The target is a DUF2577 family protein from Cellulosilyticum, possibly a single domain of it.

Target sequence: MINNPYNGILSIIKQQNNTSSPAVVIGKVISNNPLSVSIGELFLDREDLMVNENIKGFNQGDTLAMVPTSNKQKYIILCKVVNL

Starting antibody Fv, with its heavy chain (HC) and light chain (LC) each numbered sequentially: VH: QVQLQQSDAELVKPGASVKISCKASGYNFTFFALHWVKQKPEQGLEWIGYILPENGDTKYNEKFKGKATLTADKSSSTAYMQLNSLTSEDSAVYFCKMIAQGYWGQGTTLTVSS VL: DIVMTQSQKFMSTSLGNRVSVTCKASQNVYKYLAWFQQKPGQSPKTLIYSAHKRASGVPDRFTGSGSGTDFTLTINNVQSEDLAEYFCQQYDEAPYTFGGGTKLEIK

Computed backbone of the complex, before any changes:
Amino acid sequence: MINNPYNGILSIIKQQNNTSSPAVVIGKVISNNPLSVSIGELFLDREDLMVNENIKGFNQGDTLAMVPTSNKQKYIILCKVVNL
Amino acid sequence: QVQLQQSDAELVKPGASVKISCKASGYNFTFFALHWVKQKPEQGLEWIGYILPENGDTKYNEKFKGKATLTADKSSSTAYMQLNSLTSEDSAVYFCKMIAQGYWGQGTTLTVSS
Amino acid sequence: DIVMTQSQKFMSTSLGNRVSVTCKASQNVYKYLAWFQQKPGQSPKTLIYSAHKRASGVPDRFTGSGSGTDFTLTINNVQSEDLAEYFCQQYDEAPYTFGGGTKLEIK
Repeated sequence: MINNPYNGILSIIKQQNNTSSPAVVIGKVISNNPLSVSIGELFLDREDLMVNENIKGFNQGDTLAMVPTSNKQKYIILCKVVNL
Repeated sequence: QVQLQQSDAELVKPGASVKISCKASGYNFTFFALHWVKQKPEQGLEWIGYILPENGDTKYNEKFKGKATLTADKSSSTAYMQLNSLTSEDSAVYFCKMIAQGYWGQGTTLTVSS
Repeated sequence: DIVMTQSQKFMSTSLGNRVSVTCKASQNVYKYLAWFQQKPGQSPKTLIYSAHKRASGVPDRFTGSGSGTDFTLTINNVQSEDLAEYFCQQYDEAPYTFGGGTKLEIK
């Protein structure tokens, strides 16, 4: 079996990923003007959010993939997602 | 107006199970996690877990895994918490709540007595 | 589990005074801290979320401050209806733990 360089990189990530790794969380758009989002116990408004600038808009009920910033002062909206 | 209406107080014997309901109105039930909290007399509050009504996903405080089971019925906008194998330690007031900054149900008193 | 400590279980004050209720987290919870008011025989009521944001309908004499590990709920111009128990809760990391509570008495 040929040694795959991705396996080496993945092993390093797994060894480094023992604490505080950011996790993708799922958010729900509560309102779109002004934008607000719900994640579990969190209610996030404009001061709490950063948005992928390529997203054209939000509708109430949209499902979002999100990650916190390293200082957890904001959550970054990565994209809209849907169930297939 | 947001309202979370919980089922009536329960008096049960040790070893039994109970199912507490929380009916939501005044908001879109599927948009928010519904949380459950335990309060014992003269003691603090404990977070039990939440359910996401849209898809039924749950998250539990490890202390309550196996004790509590959270479900939701989207068609009736009602969440449920079942408590199994009841002991006197389960005697408490149980609250449902919408989100950390949101609304609380009126509470359901559970008394486990032999 | 993150331990939330409210070091004073009881506090006493007079009408019109300013009182501060403190809450300390065992680790950084950033701004993800809420304050609740519970009057005897009632369910809790949310006062503050995100450490400093007042919930709808909460009088502006209630203010929240702090971040990280040290948080304060300040009640200015204490009124008779402020007779209650006050709890903090962190919601940064599950399980979302509560402080032990501070009972406010009004002389």

All structures here come from modelling, and every effect on binding is a prediction from those models, not a measurement.

Trial 1 swaps HC phenylalanine 31 to leucine and LC tyrosine 91 to tryptophan. In CDR-H1, HC Phe31 rests against target Lys28, Ile30, Gln60 and Gly61, while in CDR-L3, LC Tyr91 meets target Glu41 and Leu42. (Residues without an HC or LC label always belong to the target.) Predicted binding is sharply reduced. The variant has no reliable modelled position, so its contacts cannot say which swap is responsible. The starting design remains the parent sequence, the best so far on which each trial builds.

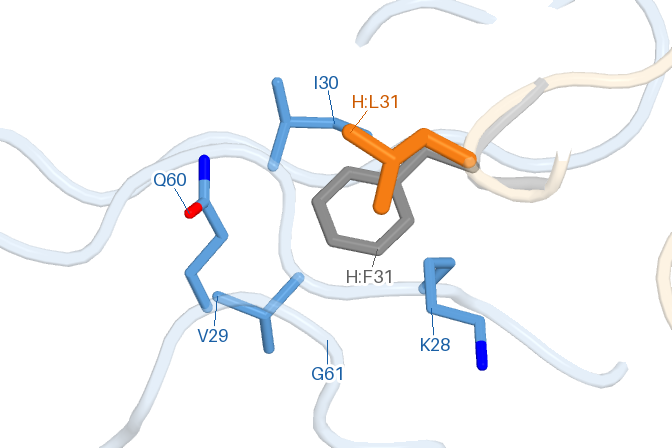
HC phenylalanine 31 to leucine near Lys28, Ile30, Gln60 and Gly61, overlaid on the parent's pose, with the old side chain gray, the new one orange and target residues blue. Only one of the repeated predictions is pictured each time, with dashes for its possible hydrogen bonds; the description keeps to bonds found in a majority of the models.

Trial 2 changes LC aspartate 92 to asparagine, at a CDR-L3 position that forms a salt bridge with Lys72. Predicted binding is essentially unchanged, and the swap is not kept. The amide hydrogen-bonds to the same lysine, and LC Lys31 gains contact with Gln73. A neutral polar group seems to serve about as well as a charge here.

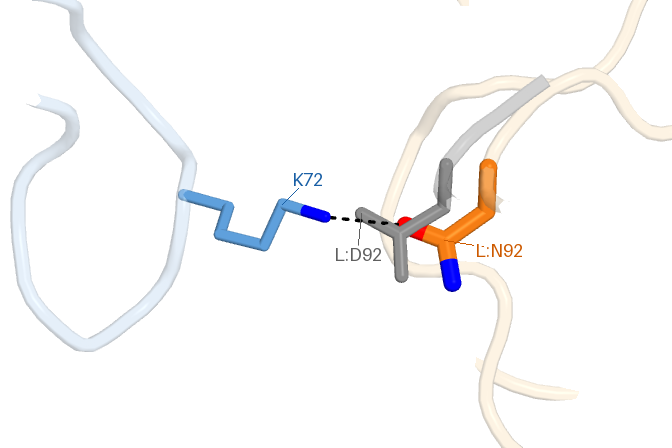
LC aspartate 92 to asparagine, beside Lys72.

Trial 3 combines HC leucine 52 to lysine with HC alanine 100 to glutamate. The CDR-H2 leucine has no consistent target contact, whereas the CDR-H3 alanine lies against Glu41 and hydrogen-bonds to it through its backbone. The pair ranks better and enters the parent sequence. HC Lys52 forms a salt bridge with Glu41 and a hydrogen bond to the Ile39 backbone. HC Glu100 lies along Leu42 and bonds to the Phe43 backbone. HC Ala33 gains a backbone hydrogen bond with Gly40, though HC His35 loses Glu41. Engaging more of this target loop probably helps, but the credit cannot be divided between the swaps.

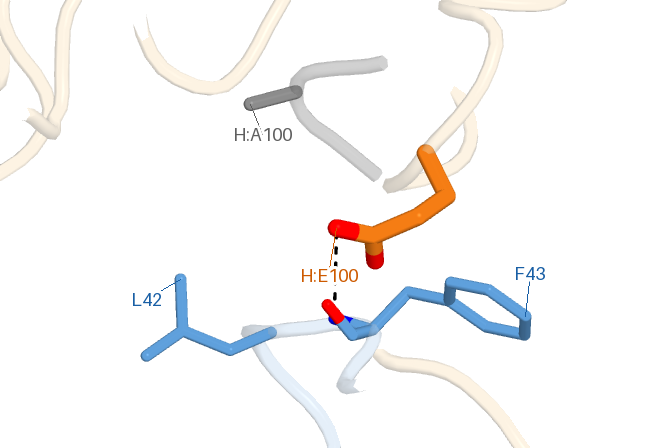
HC alanine 100 to glutamate near Leu42 and Phe43, with the earlier binder overlaid on the variant's pose.

Trial 4 takes HC alanine 33 to glycine. This CDR-H1 alanine nestles against Gly40, and their backbones are hydrogen-bonded. Predicted binding is reduced, so alanine stays. The backbone bond survives, but the snug contact goes, as do the links from HC Lys52 to Ile39 and Glu41. A new bond from LC His52 to Glu47 does not make up the difference. The methyl group may both fill space and steady the loop.

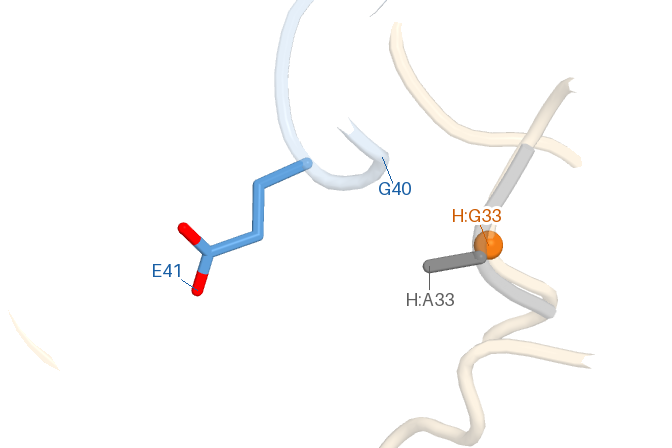
HC alanine 33 to glycine, beside Gly40 and Glu41.

Trial 5 swaps HC tyrosine 50 to glycine, removing a CDR-H2 ring that leans on Glu41. The variant ranks about level with the parent sequence, which stands. Glycine makes no lasting contact, and HC Lys52 loses its partners. However, HC Lys59 takes over the salt bridge to Glu41, HC Glu100 bonds to that residue's backbone, and LC His52 bonds to Glu47. These replacements plausibly offset the losses.

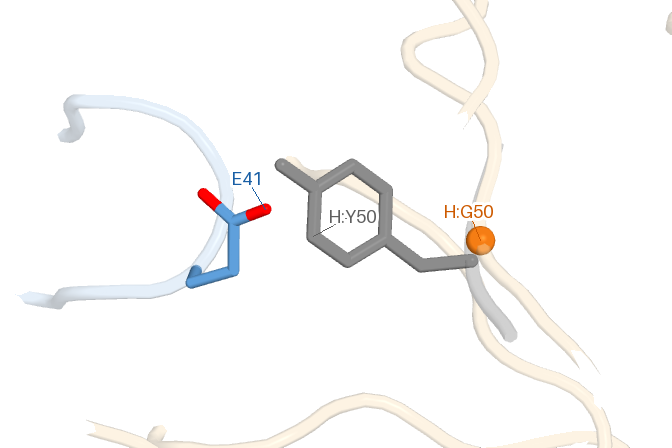
HC tyrosine 50 to glycine, beside Glu41.

Trial 6 pairs HC lysine 52 to arginine with LC tyrosine 32 to asparagine. The lysine holds Glu41 and the Ile39 backbone. The tyrosine, in CDR-L1, lies against Leu42 and Lys72 and hydrogen-bonds to the Lys72 backbone. This design ranks worse and is dropped. Arginine only grazes Gly40, and asparagine scarcely reaches Leu42 and Lys72. Either loss could matter: arginine keeps the charge without reproducing the geometry, and asparagine is probably too short.

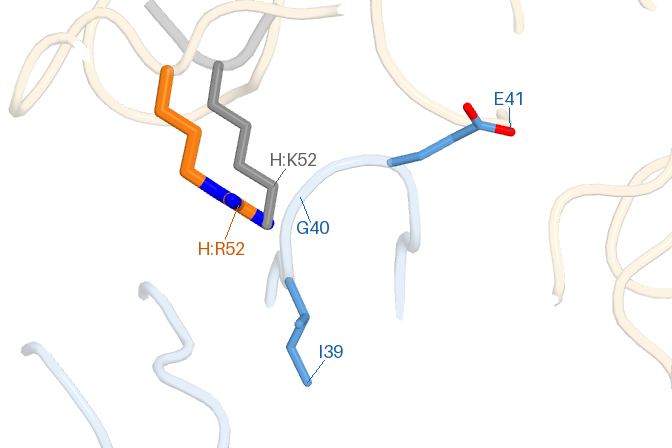
HC lysine 52 to arginine, near Ile39, Gly40 and Glu41.

Trial 7 changes HC isoleucine 99 to proline and LC tyrosine 32 to arginine. The CDR-H3 isoleucine now touches Glu41 and Leu42, and the tyrosine again meets Leu42 and Lys72. Predicted binding is improved, and both swaps are carried forward. LC Arg32 keeps the Leu42 contact and the bond to the Lys72 backbone, while adding contact with Gln73 and a salt bridge to Asp48. Its long, positively tipped side chain appears to suit a site where a hydrophobic residue neighbours an acidic one. HC Pro99 touches only Glu41 but may stiffen its loop, so it could also contribute.

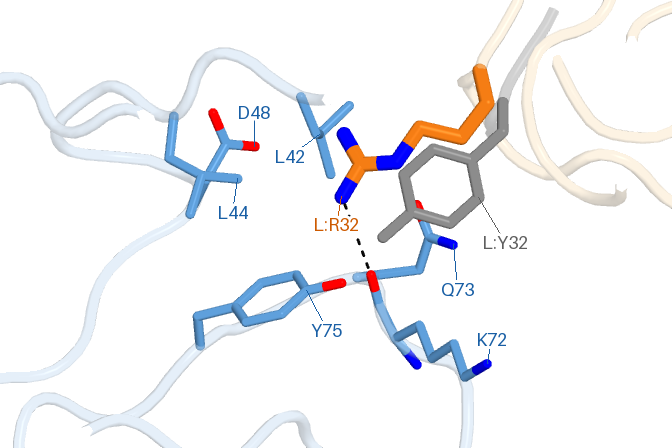
LC tyrosine 32 to arginine, among Leu42, Asp48, Lys72 and Gln73.

Trial 8 swaps HC glutamine 101 to methionine, where CDR-H3 meets Phe43. The variant ranks better and becomes the parent sequence. Methionine lies against the same ring, and the framework residue LC Tyr49 now joins it. A flexible, nonpolar thioether is likely a better neighbour for phenylalanine than an amide that needs hydrogen-bond partners.

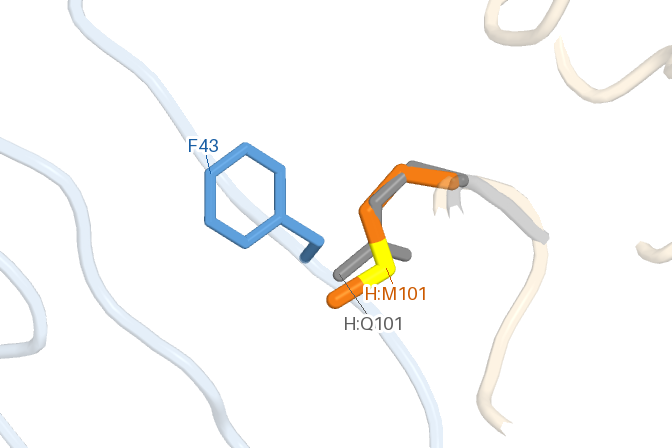
HC glutamine 101 to methionine, beside Phe43.

Trial 9 makes three swaps: HC phenylalanine 31 to tyrosine, LC lysine 31 to asparagine and LC tyrosine 96 to glutamate. The phenylalanine covers Lys28, Ile30 and Gly61, with its backbone bonded to Ser38. The CDR-L1 lysine forms salt bridges with Glu47 and Asp48, and the CDR-L3 tyrosine just brushes Glu41. Predicted binding is reduced, and none is kept. HC Tyr31 loses Gly61, LC Asn31 only skims Asp48 and Gln73, and LC Glu96 finds no steady partner. LC Arg32 also loses its bridge to Asp48. Removing positive charge and adding negative charge near an acidic surface is a plausible cause, though no swap is isolated.

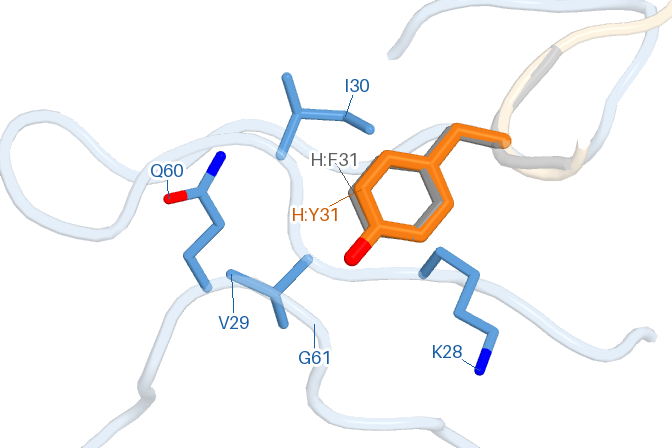
HC phenylalanine 31 to tyrosine, near Lys28, Ile30, Gln60 and Gly61.

Trial 10 joins HC tyrosine 50 to tryptophan with HC glutamate 100 to threonine. The tyrosine rests on Glu41, while the glutamate touches Leu42 and bonds to the Phe43 backbone. Together they rank worse and are set aside. Tryptophan still meets Glu41, and threonine keeps the backbone bond but not the Leu42 contact. LC Arg32 also leaves Leu42, and LC Tyr49 leaves Phe43. Poorer coverage of these hydrophobic residues may outweigh the new contacts of HC His35 with Glu41 and HC Pro99 with Leu42.

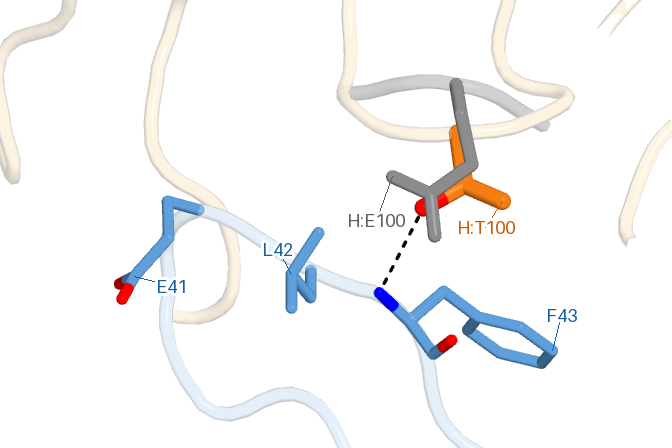
HC glutamate 100 to threonine, near Glu41, Leu42 and Phe43.

Trial 11 swaps HC phenylalanine 32 to serine, HC tyrosine 50 to lysine and LC tyrosine 30 to asparagine. The first, in CDR-H1, sits against Ile30 and Ser38, the second against Glu41, and the third, in CDR-L1, against Asn71 and Gln73. The result ranks far worse, and the parent sequence stands. The model cannot place this variant with confidence. Losing three aromatic rings at once may strip away too much contact surface, but their individual shares are unknown.

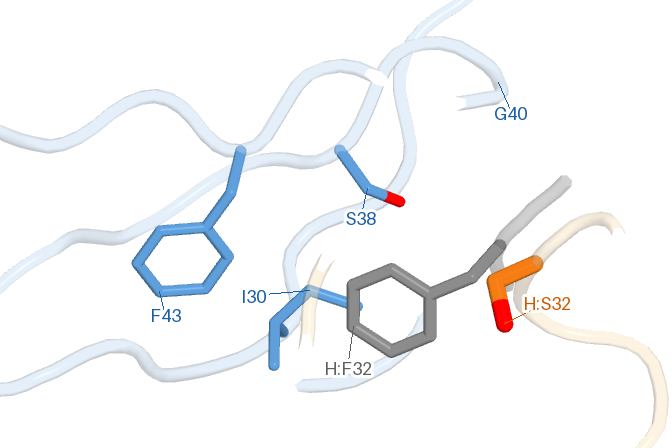
HC phenylalanine 32 to serine, near Ile30, Ser38, Gly40 and Phe43.

Trial 12 changes HC phenylalanine 32 to isoleucine and HC proline 99 to phenylalanine. The original ring contacts Ile30 and Ser38, and the proline contacts Glu41. Predicted binding is reduced, so both originals stay. HC Ile32 only brushes Ser38 and Gly40, while HC Phe99 spreads across Glu41, Leu42 and Phe43. That broader contact does not rescue the pair, perhaps because the ring at HC 32 or the rigidity of proline is worth more.

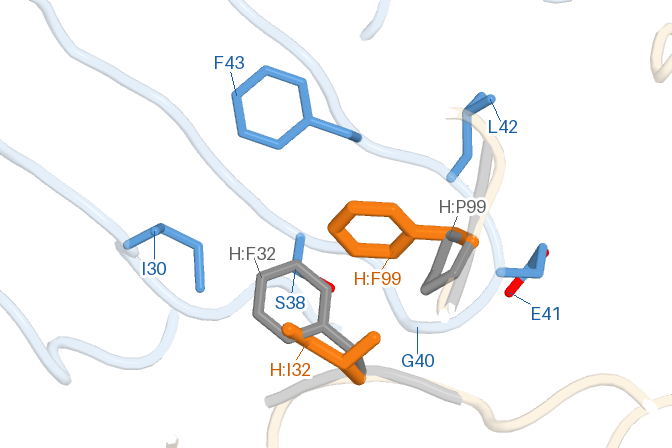
HC proline 99 to phenylalanine and HC phenylalanine 32 to isoleucine, near Ile30, Ser38, Glu41, Leu42 and Phe43.

Trial 13 tests HC phenylalanine 31 to leucine by itself, at the patch formed by Lys28, Ile30 and Gly61. It ranks worse and is not adopted. Leucine retains Lys28, Ile30 and the backbone bond to Ser38 but misses Gly61, and LC Lys31 loses its bridge to Asp48. The smaller side chain probably covers the patch less well, which may also explain part of trial 1.

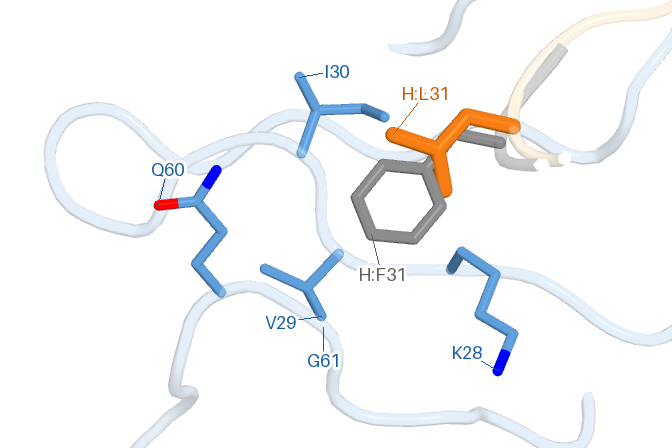
HC phenylalanine 31 to leucine, near Lys28, Ile30, Gln60 and Gly61.

Trial 14 swaps LC tyrosine 96 to histidine, at a position now in only glancing contact with Glu41. Predicted binding is about the same, and tyrosine is retained. Histidine has no regular target contact, which suggests that this position contributes little directly.

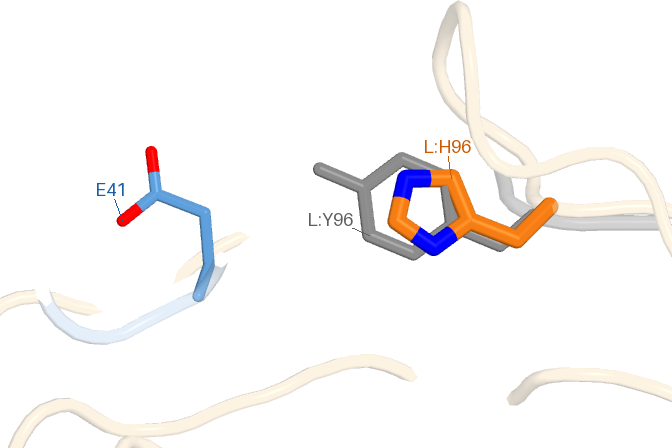
LC tyrosine 96 to histidine, near Glu41.

Trial 15 combines HC phenylalanine 31 to tryptophan, LC histidine 52 to lysine and LC aspartate 92 to asparagine. The phenylalanine covers Lys28, Ile30 and Gly61. The CDR-L2 histidine only grazes Glu47, and the aspartate by now only grazes Gln73. Predicted binding is improved, and all three join the parent sequence. HC Trp31 keeps the old contacts and extends to Gln60. LC Asn92 hydrogen-bonds to Gln73, as does LC Arg32, which gives up the Lys72 backbone. LC Lys52 has no steady partner, and HC Glu54 loses its salt bridge to Lys28. The broader ring and the bonding around Gln73 are both plausible contributors, although the asparagine alone made no difference in the earlier setting of trial 2.

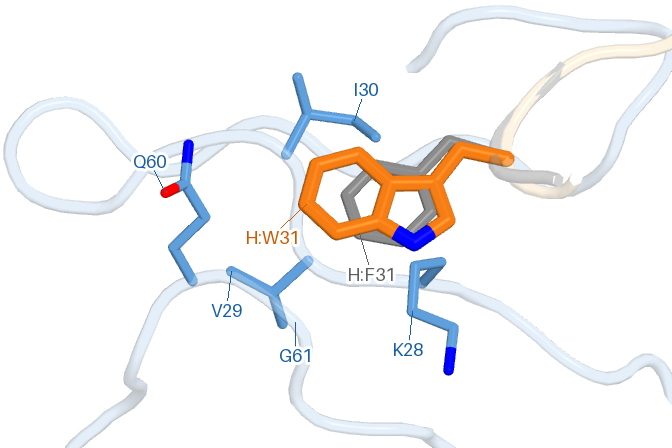
HC phenylalanine 31 to tryptophan, near Lys28, Ile30, Gln60 and Gly61.

Trial 16 takes LC tyrosine 30 to tryptophan and LC tyrosine 49 to leucine. The first tyrosine lies against Asn71 and Gln73, the second against Phe43. The pair ranks worse and is discarded. Tryptophan reaches no new partners, and leucine loses Phe43, although HC Glu100 gains contact with it. The missing ring-to-ring contact is a likely cost, but a poorer fit of tryptophan cannot be excluded.

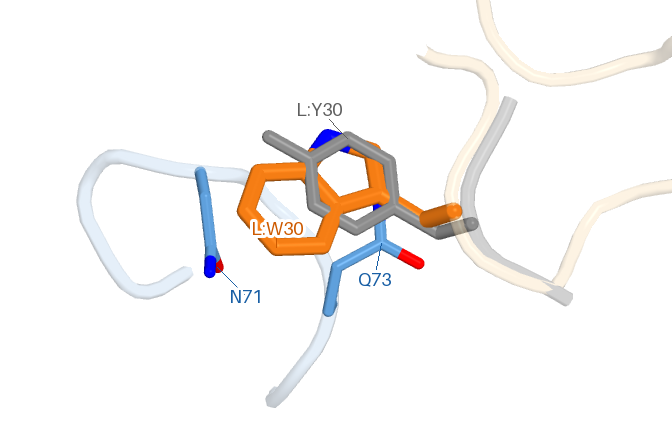
LC tyrosine 30 to tryptophan, beside Asn71 and Gln73.

Trial 17 pairs HC phenylalanine 32 to serine with LC serine 50 to tyrosine. The phenylalanine rests on Ile30 and Ser38, and the CDR-L2 serine lies just within reach of Glu47. Predicted binding is greatly reduced, and neither swap is kept. HC Ser32 touches Phe43 instead, and LC Tyr50 presses against Glu47. Both HC Glu100 and LC Arg32 lose Leu42, despite gains elsewhere along that loop. Every variant lacking HC Phe32 ranks worse, which suggests that the ring helps seat the antibody, though it is never swapped alone.

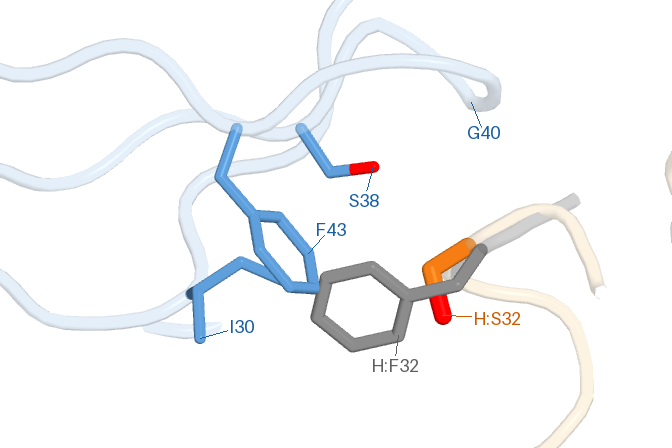
HC phenylalanine 32 to serine, near Ile30, Ser38, Gly40 and Phe43.

The best design overall comes from trial 15. It ranks far better than the start and has a confidently modelled interface. It carries HC Trp31, Lys52, Pro99, Glu100 and Met101, together with LC Arg32, Lys52 and Asn92.

Final sequence: VH: QVQLQQSDAELVKPGASVKISCKASGYNFTWFALHWVKQKPEQGLEWIGYIKPENGDTKYNEKFKGKATLTADKSSSTAYMQLNSLTSEDSAVYFCKMPEMGYWGQGTTLTVSS VL: DIVMTQSQKFMSTSLGNRVSVTCKASQNVYKRLAWFQQKPGQSPKTLIYSAKKRASGVPDRFTGSGSGTDFTLTINNVQSEDLAEYFCQQYNEAPYTFGGGTKLEIK

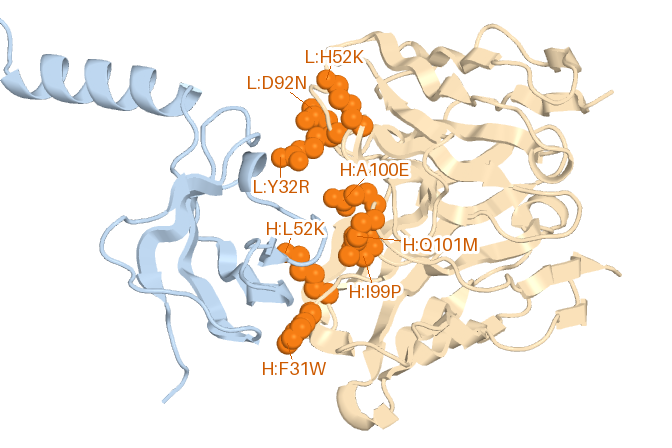
The whole final complex, with the target pale blue, the binder pale orange and side chains that differ from the start as orange spheres.

The predictions favor a binder centred on the target loop from Ile39 to Phe43. Small HC Ala33 fits against Gly40, and a lysine such as HC Lys52 pairs with Glu41, which HC Pro99 also touches. Leu42 is covered by LC Tyr91 and the long side chains of HC Glu100 and LC Arg32, while Phe43 suits the nonpolar HC Met101 and aromatic LC Tyr49. On one flank, the surface around Lys28, Ile30 and Ser38 favors broad rings, tryptophan at HC 31 and phenylalanine at HC 32. On the other, acidic Asp45, Glu47 and Asp48 favor long, positive side chains at LC 31, 32 and 53, with LC Tyr30 and Asn92 meeting Gln73.

The predictions argue against leucine at HC 31 and glycine at HC 33. Less directly, since the swaps come in groups, they argue against removing the rings at HC 32 and LC 49, putting short neutral residues at LC 31 and 32, or uncovering Leu42. Glycine at HC 50 and histidine at LC 96 are tolerated, but designs that simply add bulk at HC 50, HC 99, LC 30, LC 50 or LC 91 all rank worse in the combinations tried.